Student: What surface of the target does this nanobody cover?

Tutor: A patch of helices, loops and strand on peptidyl-tRNA hydrolase from Methanosarcina acetivorans, mixing charged and hydrophobic side chains. Every structure and binding effect we discuss is computed, not measured.

Student: The target sequence is: MSEYKQCIVTRDDLKLSKGKFAVQVAHAALSAAEWASKSDLEKWKEGGQKKIVLRVPTIKDLYELKEKARREGLPTALIQDAGLTEIPAGTVTVLGIGPAKEEVIDKVTRDLKLV

The starting nanobody, numbered sequentially rather than by an antibody scheme, is: EVKLVESGGGLVQPGGSLRLSCAASGFIKRINDMAWYRQTPGKQRDLVADIFRNGPIFYGDSVKGRFTISRDNTKNTVYLQMNSLKPEDTAVYYCTAFVLSESDDGKPYFSWGQGTQVTVSS

In silico complex, binder last:
Amino acid sequence: MSEYKQCIVTRDDLKLSKGKFAVQVAHAALSAAEWASKSDLEKWKEGGQKKIVLRVPTIKDLYELKEKARREGLPTALIQDAGLTEIPAGTVTVLGIGPAKEEVIDKVTRDLKLV
Amino acid sequence: EVKLVESGGGLVQPGGSLRLSCAASGFIKRINDMAWYRQTPGKQRDLVADIFRNGPIFYGDSVKGRFTISRDNTKNTVYLQMNSLKPEDTAVYYCTAFVLSESDDGKPYFSWGQGTQVTVSS
């Protein structure tokens, strides 16, 4: 039986308070989960809704991951928050990937660093 | 299943404008995002613009500021407004959608349109 997980990818180049960071992660988790199949969602929930929070250096890296996840057939959600940074309004802050089978998620995220 | 039909391509002079349309039909409630890609001879396929159901939009660097993606939910249609067209924008433009199948155990898939040719001649 394969394990299931969700990955949430954050940007190192943003300065977010602990509370704002937590809220962005929560937004990404919920928004990406809405696009999981019912079967994947149920199995992920049964397994405790495993979440891994990862980091990349910049927004360019985040978009590259989004494209990689898309090629693997993984559901994704991008989160924007115009009031958190010096970055222009509408800038993406966090990417949610999955939930899905761990082996598929790993194809996209295996080389990324933990937060 | 989701089916995509593109329209609006054609021949235009440099500096001109075109508007592409991509009409989606079938089980559209499971579409996560819709996007435009383009492919030129001798080059890899490039992402042009992507619009997610929950609102976020992404543009490729080469079209940022000139192209605008938008959606009309009443017609299940995504548009690409292309302004200030250049010869290097000449390509076949494809509409695509990432779709979670209608069954609970169905695998997600990409639906692709047939493509529409855009030619910008000097």

The first swap is F58I, in CDR2, where phenylalanine rests against target Y63. Is the variant predicted to bind more strongly than the start, or more weakly?

Tutor: Slightly more strongly, so it becomes the running best. I58 keeps target Y63 and also reaches L78, while binder N54 gains a hydrogen bond to that leucine's backbone. A branched side chain may fit this hydrophobic patch a little better.

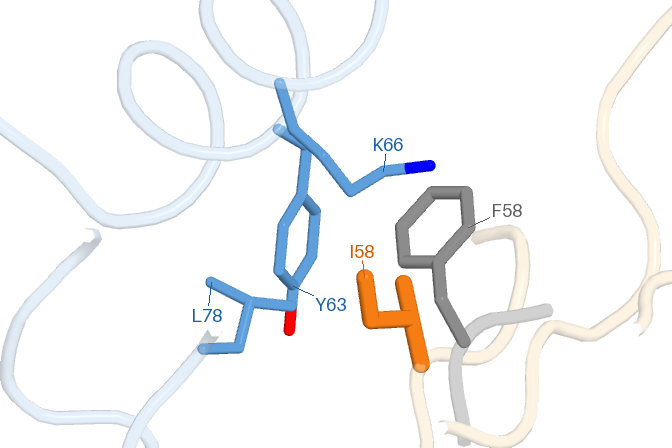
F58I beside target Y63, K66 and L78, with the old side chain gray, the new one orange and target residues blue. In every panel, a dashed line is a polar contact in that particular model; the discussion ignores those that don't recur across predictions.

Student: Next come F98E, L100F and F110D in CDR3. F98 touches target R70, G73 and L74; L100 touches W35 and P75; F110 touches R70. Which is predicted to bind more tightly, this variant or the running best?

Tutor: The running best. The variant has no reliable pose. Replacing aromatic rings with acids may sacrifice packing around target R70, but no single swap can be blamed.

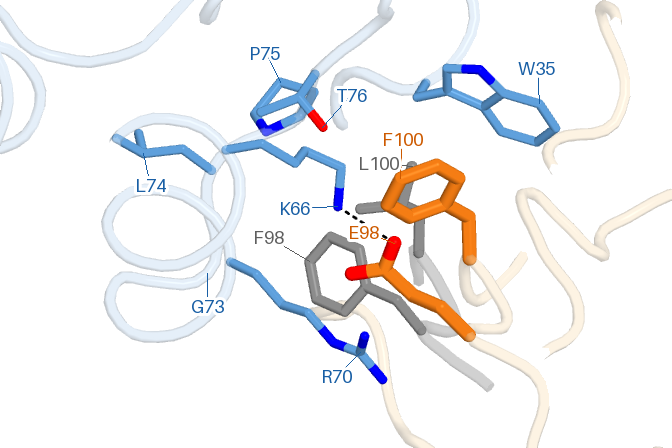
F98E and L100F near target W35, R70, G73, L74 and P75.

Student: In CDR1, N32 lies against target W35 and hydrogen-bonds to the T76 backbone. Does predicted binding survive N32L intact?

Tutor: No, it weakens, and the binder's placement becomes uncertain. Leucine is similar in size, but its side chain cannot hydrogen-bond, which probably matters here.

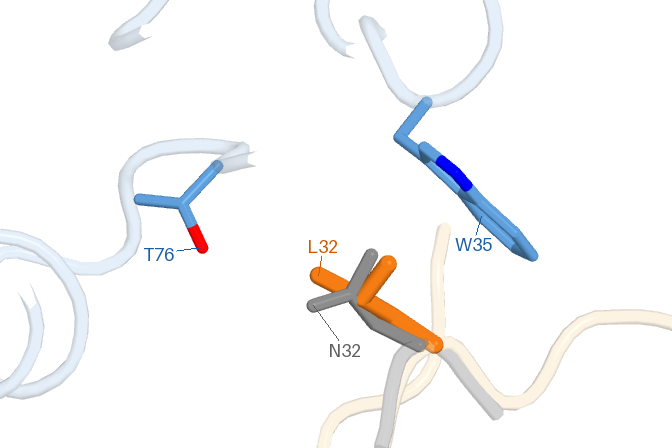
N32L beside target W35 and T76.

Student: F98L replaces the ring contacting target R70, G73 and L74. Is it worth pursuing for binding?

Tutor: Not for binding, which is predicted to be about the same, so F98 stays. L98 keeps only target R70, and binder D50 loses its salt bridge to that arginine. New contacts elsewhere, including binder N32 and F52 with target T76, may compensate.

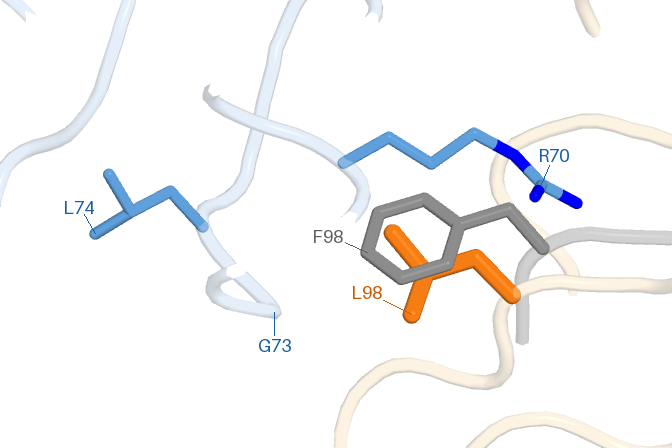
F98L beside target R70, G73 and L74.

Student: In CDR2, P56 sits against target L78 and Q80. Does P56L make a stronger or weaker predicted binder than the running best?

Tutor: A far weaker one, with no dependable pose. Proline's rigidity may support the loop in this version of the binder, but there are no new contacts to explain the drop.

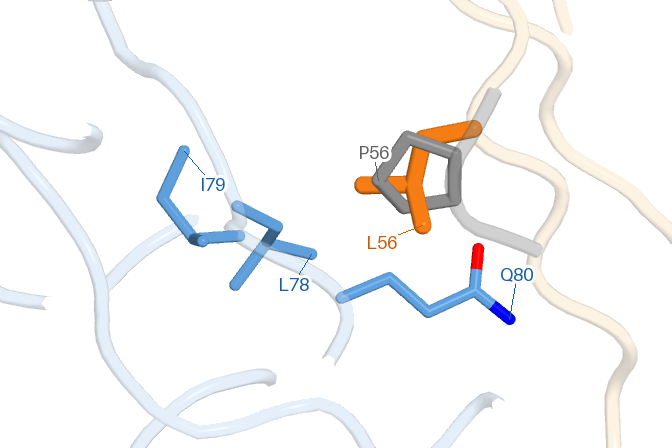
P56L beside target L78, I79 and Q80.

Student: This round combines K29L, I31F and N32W. K29 and I31 only graze target W35, while N32 contacts it and bonds to the T76 backbone. Which should bind more tightly, variant or running best?

Tutor: The prediction favors the running best. The variant cannot be placed reliably. Losing asparagine's hydrogen bond would fit the N32L result, though the other swaps may contribute.

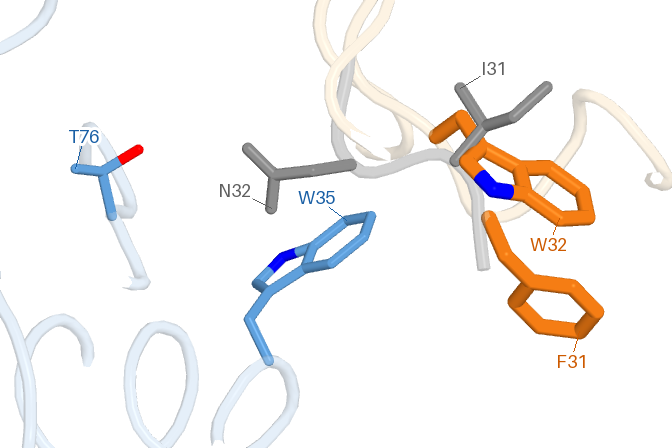
N32W and I31F near target W35 and T76.

Student: Binder D33, in CDR1, forms a salt bridge with target R70. Does predicted binding survive D33S?

Tutor: Yes, and it improves, making this the running best. S33 hydrogen-bonds to target R70. Binder F52 gains packing against target R70 and T76, and binder N32 gains a hydrogen bond to T76, though binder F98 leaves target L74. Perhaps the smaller polar residue lets its neighbors settle closer, while binder D50 already supplies a countercharge for the arginine.

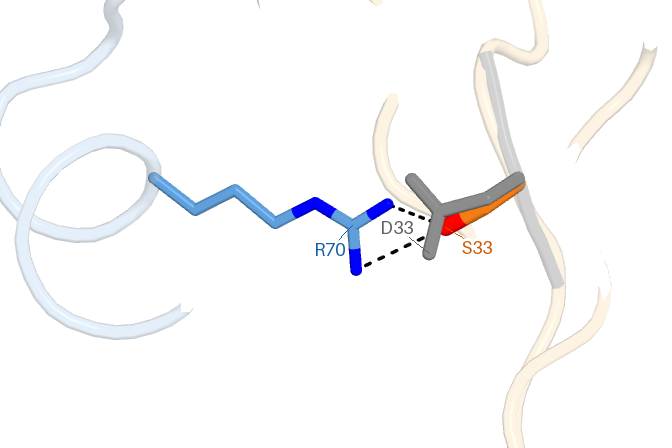
D33S beside target R70.

Student: Binder F98 now touches target R70 and G73. Is F98Y worth pursuing?

Tutor: Yes, it is predicted to bind better and is carried forward. Tyrosine keeps both contacts and adds a hydrogen bond to the target's L74 backbone; binder P56 also reaches target I79. The likely benefit is a hydroxyl that finds a partner without sacrificing the ring's packing.

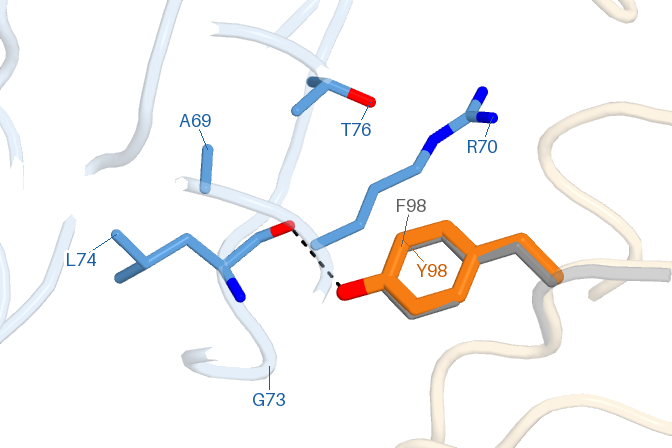
F98Y among target A69, R70, G73, L74 and T76.

Student: Next are R53A in CDR2, with S101N and P108T in CDR3. R53 leans on target W35, S101 brushes W35 and S37, and P108 meets G73. Is the predicted binding stronger or weaker?

Tutor: Neither; it is about equivalent, so the running best stays. A53 and T108 keep the old contacts, while N101 bonds to the target's W35 backbone and touches S37. At target K38, binder D104 gains a salt bridge and binder E102 loses a backbone hydrogen bond. These changes may cancel out.

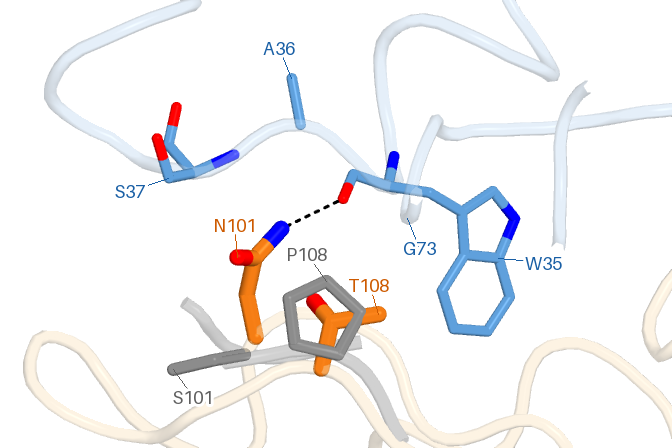
S101N and P108T near target W35, A36, S37 and G73.

Student: R53S alone shortens that same arginine lying against target W35. Which is predicted to bind more tightly, this variant or the running best?

Tutor: Neither; they look equivalent, and R53 stays. Serine still touches target W35, although contacts with target I79 and K38 are lost elsewhere. Together with the alanine variant, this suggests that arginine's length and charge are dispensable here.

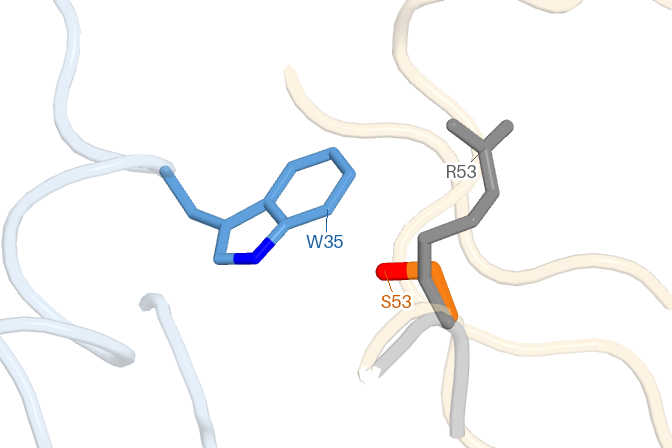
R53S beside target W35.

Student: In CDR1, R30 hydrogen-bonds to the backbone of target E34 and W35 and rests on that tryptophan. Does predicted binding survive R30F intact?

Tutor: No, it weakens greatly. F30 only skims target W35, and other binder residues lose packing against target G73, P75 and T76. Phenylalanine cannot replace arginine's hydrogen bonds, which probably anchor this pose.

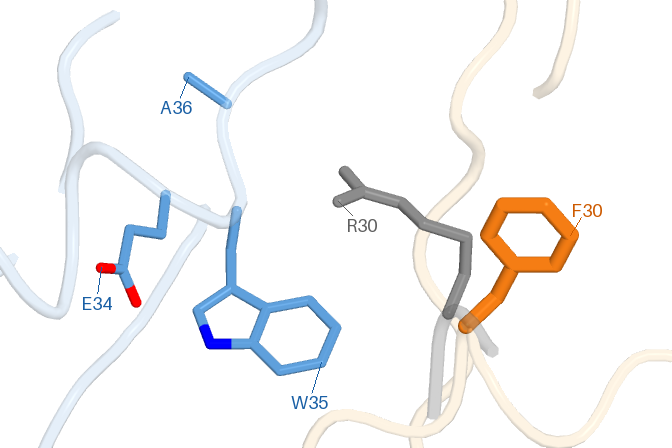
R30F beside target E34, W35 and A36.

Student: Now take P56L, L100K and P108R together. P56 contacts target L78, I79 and Q80; L100 contacts W35 and P75; P108 contacts G73. Is this variant worth pursuing?

Tutor: Yes, it is predicted to bind better and becomes the running best. The pose shifts. L56 lies against target L78, Q80 and V92. K100 hydrogen-bonds to the target backbone at E34 and A36 and touches W35. R108 bonds to the target backbone at W35 and G73 and touches P75. Binder D105 gains bonds to the backbone of target K38 and S39, while binder R30 loses its contacts.

The long, positive side chains seem to take over R30's role of donating hydrogen bonds to backbone carbonyls. The shift may also accommodate P56L, which is so damaging alone, but no swap can take individual credit.

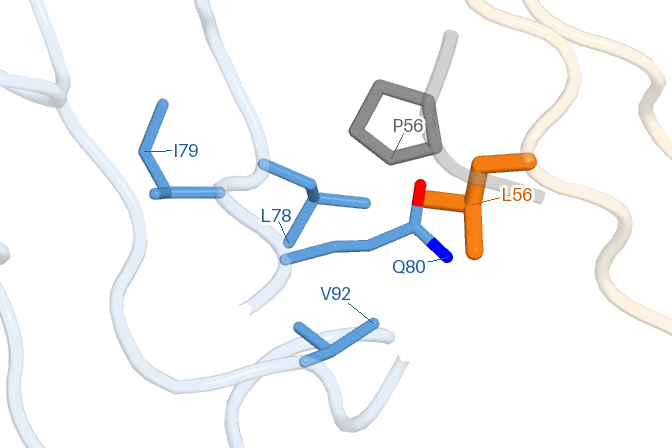
P56L beside target L78, I79, Q80 and V92.

Student: What about N32W, R53L and F110E? N32 now touches target W35 and hydrogen-bonds to R70, R53 grazes W35, and F110 rests on R70. Is this a stronger or weaker predicted binder?

Tutor: A far weaker one, without a trustworthy pose. Losing both a hydrogen bond and aromatic packing at target R70 is a plausible cause, though the swaps cannot be separated.

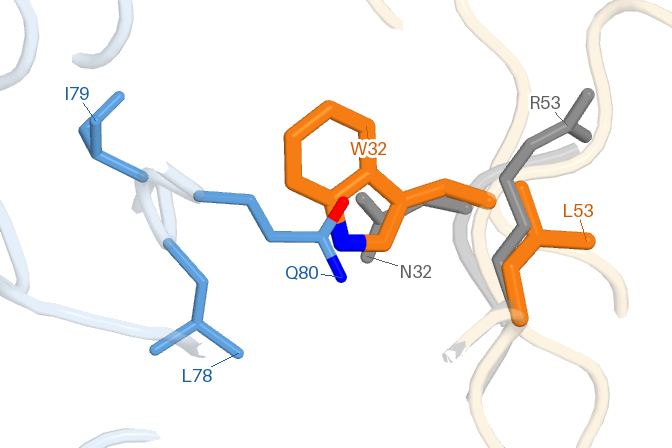
N32W and R53L, with the old binder laid onto the new pose, near target L78, I79 and Q80.

Student: Consider N32V, S33F and K100F. N32 and S33 hydrogen-bond to target R70, K100 bonds to the target backbone at E34 and A36, and N32 and K100 touch target W35. Which is predicted to bind more tightly, variant or running best?

Tutor: The running best, by a wide margin. No clear pose emerges. Each swap removes a hydrogen-bonding side chain, so their combined effect may be to dismantle the polar network.

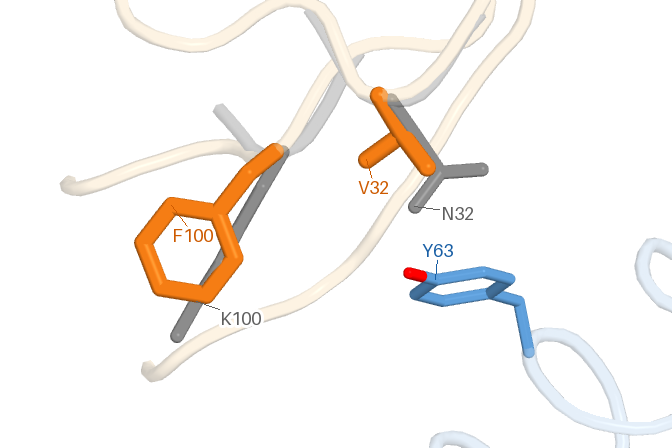
N32V and K100F, with the old binder laid onto the new pose, near target Y63.

Student: Which design is best overall?

Tutor: The one carrying F58I, D33S, F98Y, P56L, L100K and P108R. It is predicted to bind far better than the start, with a confidently modelled interface.

Its sequence is: EVKLVESGGGLVQPGGSLRLSCAASGFIKRINSMAWYRQTPGKQRDLVADIFRNGLIIYGDSVKGRFTISRDNTKNTVYLQMNSLKPEDTAVYYCTAYVKSESDDGKRYFSWGQGTQVTVSS

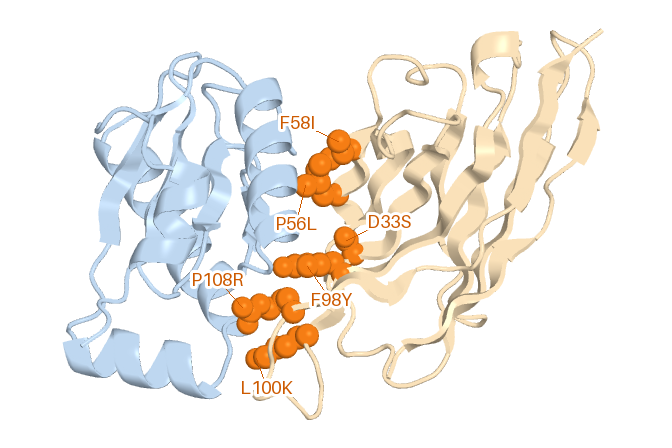
The whole final complex, with the target pale blue, the binder pale orange and side chains that differ from the start as orange spheres.

Student: What does this target want from a binder?

Tutor: Around target R70, the predictions favor small polar partners, binder N32 and S33, alongside the charge of binder D50 and the rings of binder Y98 and F110. The tyrosine also bonds to the target's L74 backbone. They favor hydrophobic binder residues, F52, L56 and I58, across the patch containing target Y63 and L78. Long hydrogen-bond donors suit the target backbone from E34 to A36: binder R30 in the earlier pose, or K100 and R108 in the shifted one. Binder position 53 tolerates small side chains.

The predictions disfavor hydrophobic replacements for the binder's hydrogen-bonding residues, especially N32, and combinations that put acids in place of its CDR3 aromatics. They also disfavor P56L alone: that swap appears in a better design only alongside L100K and P108R.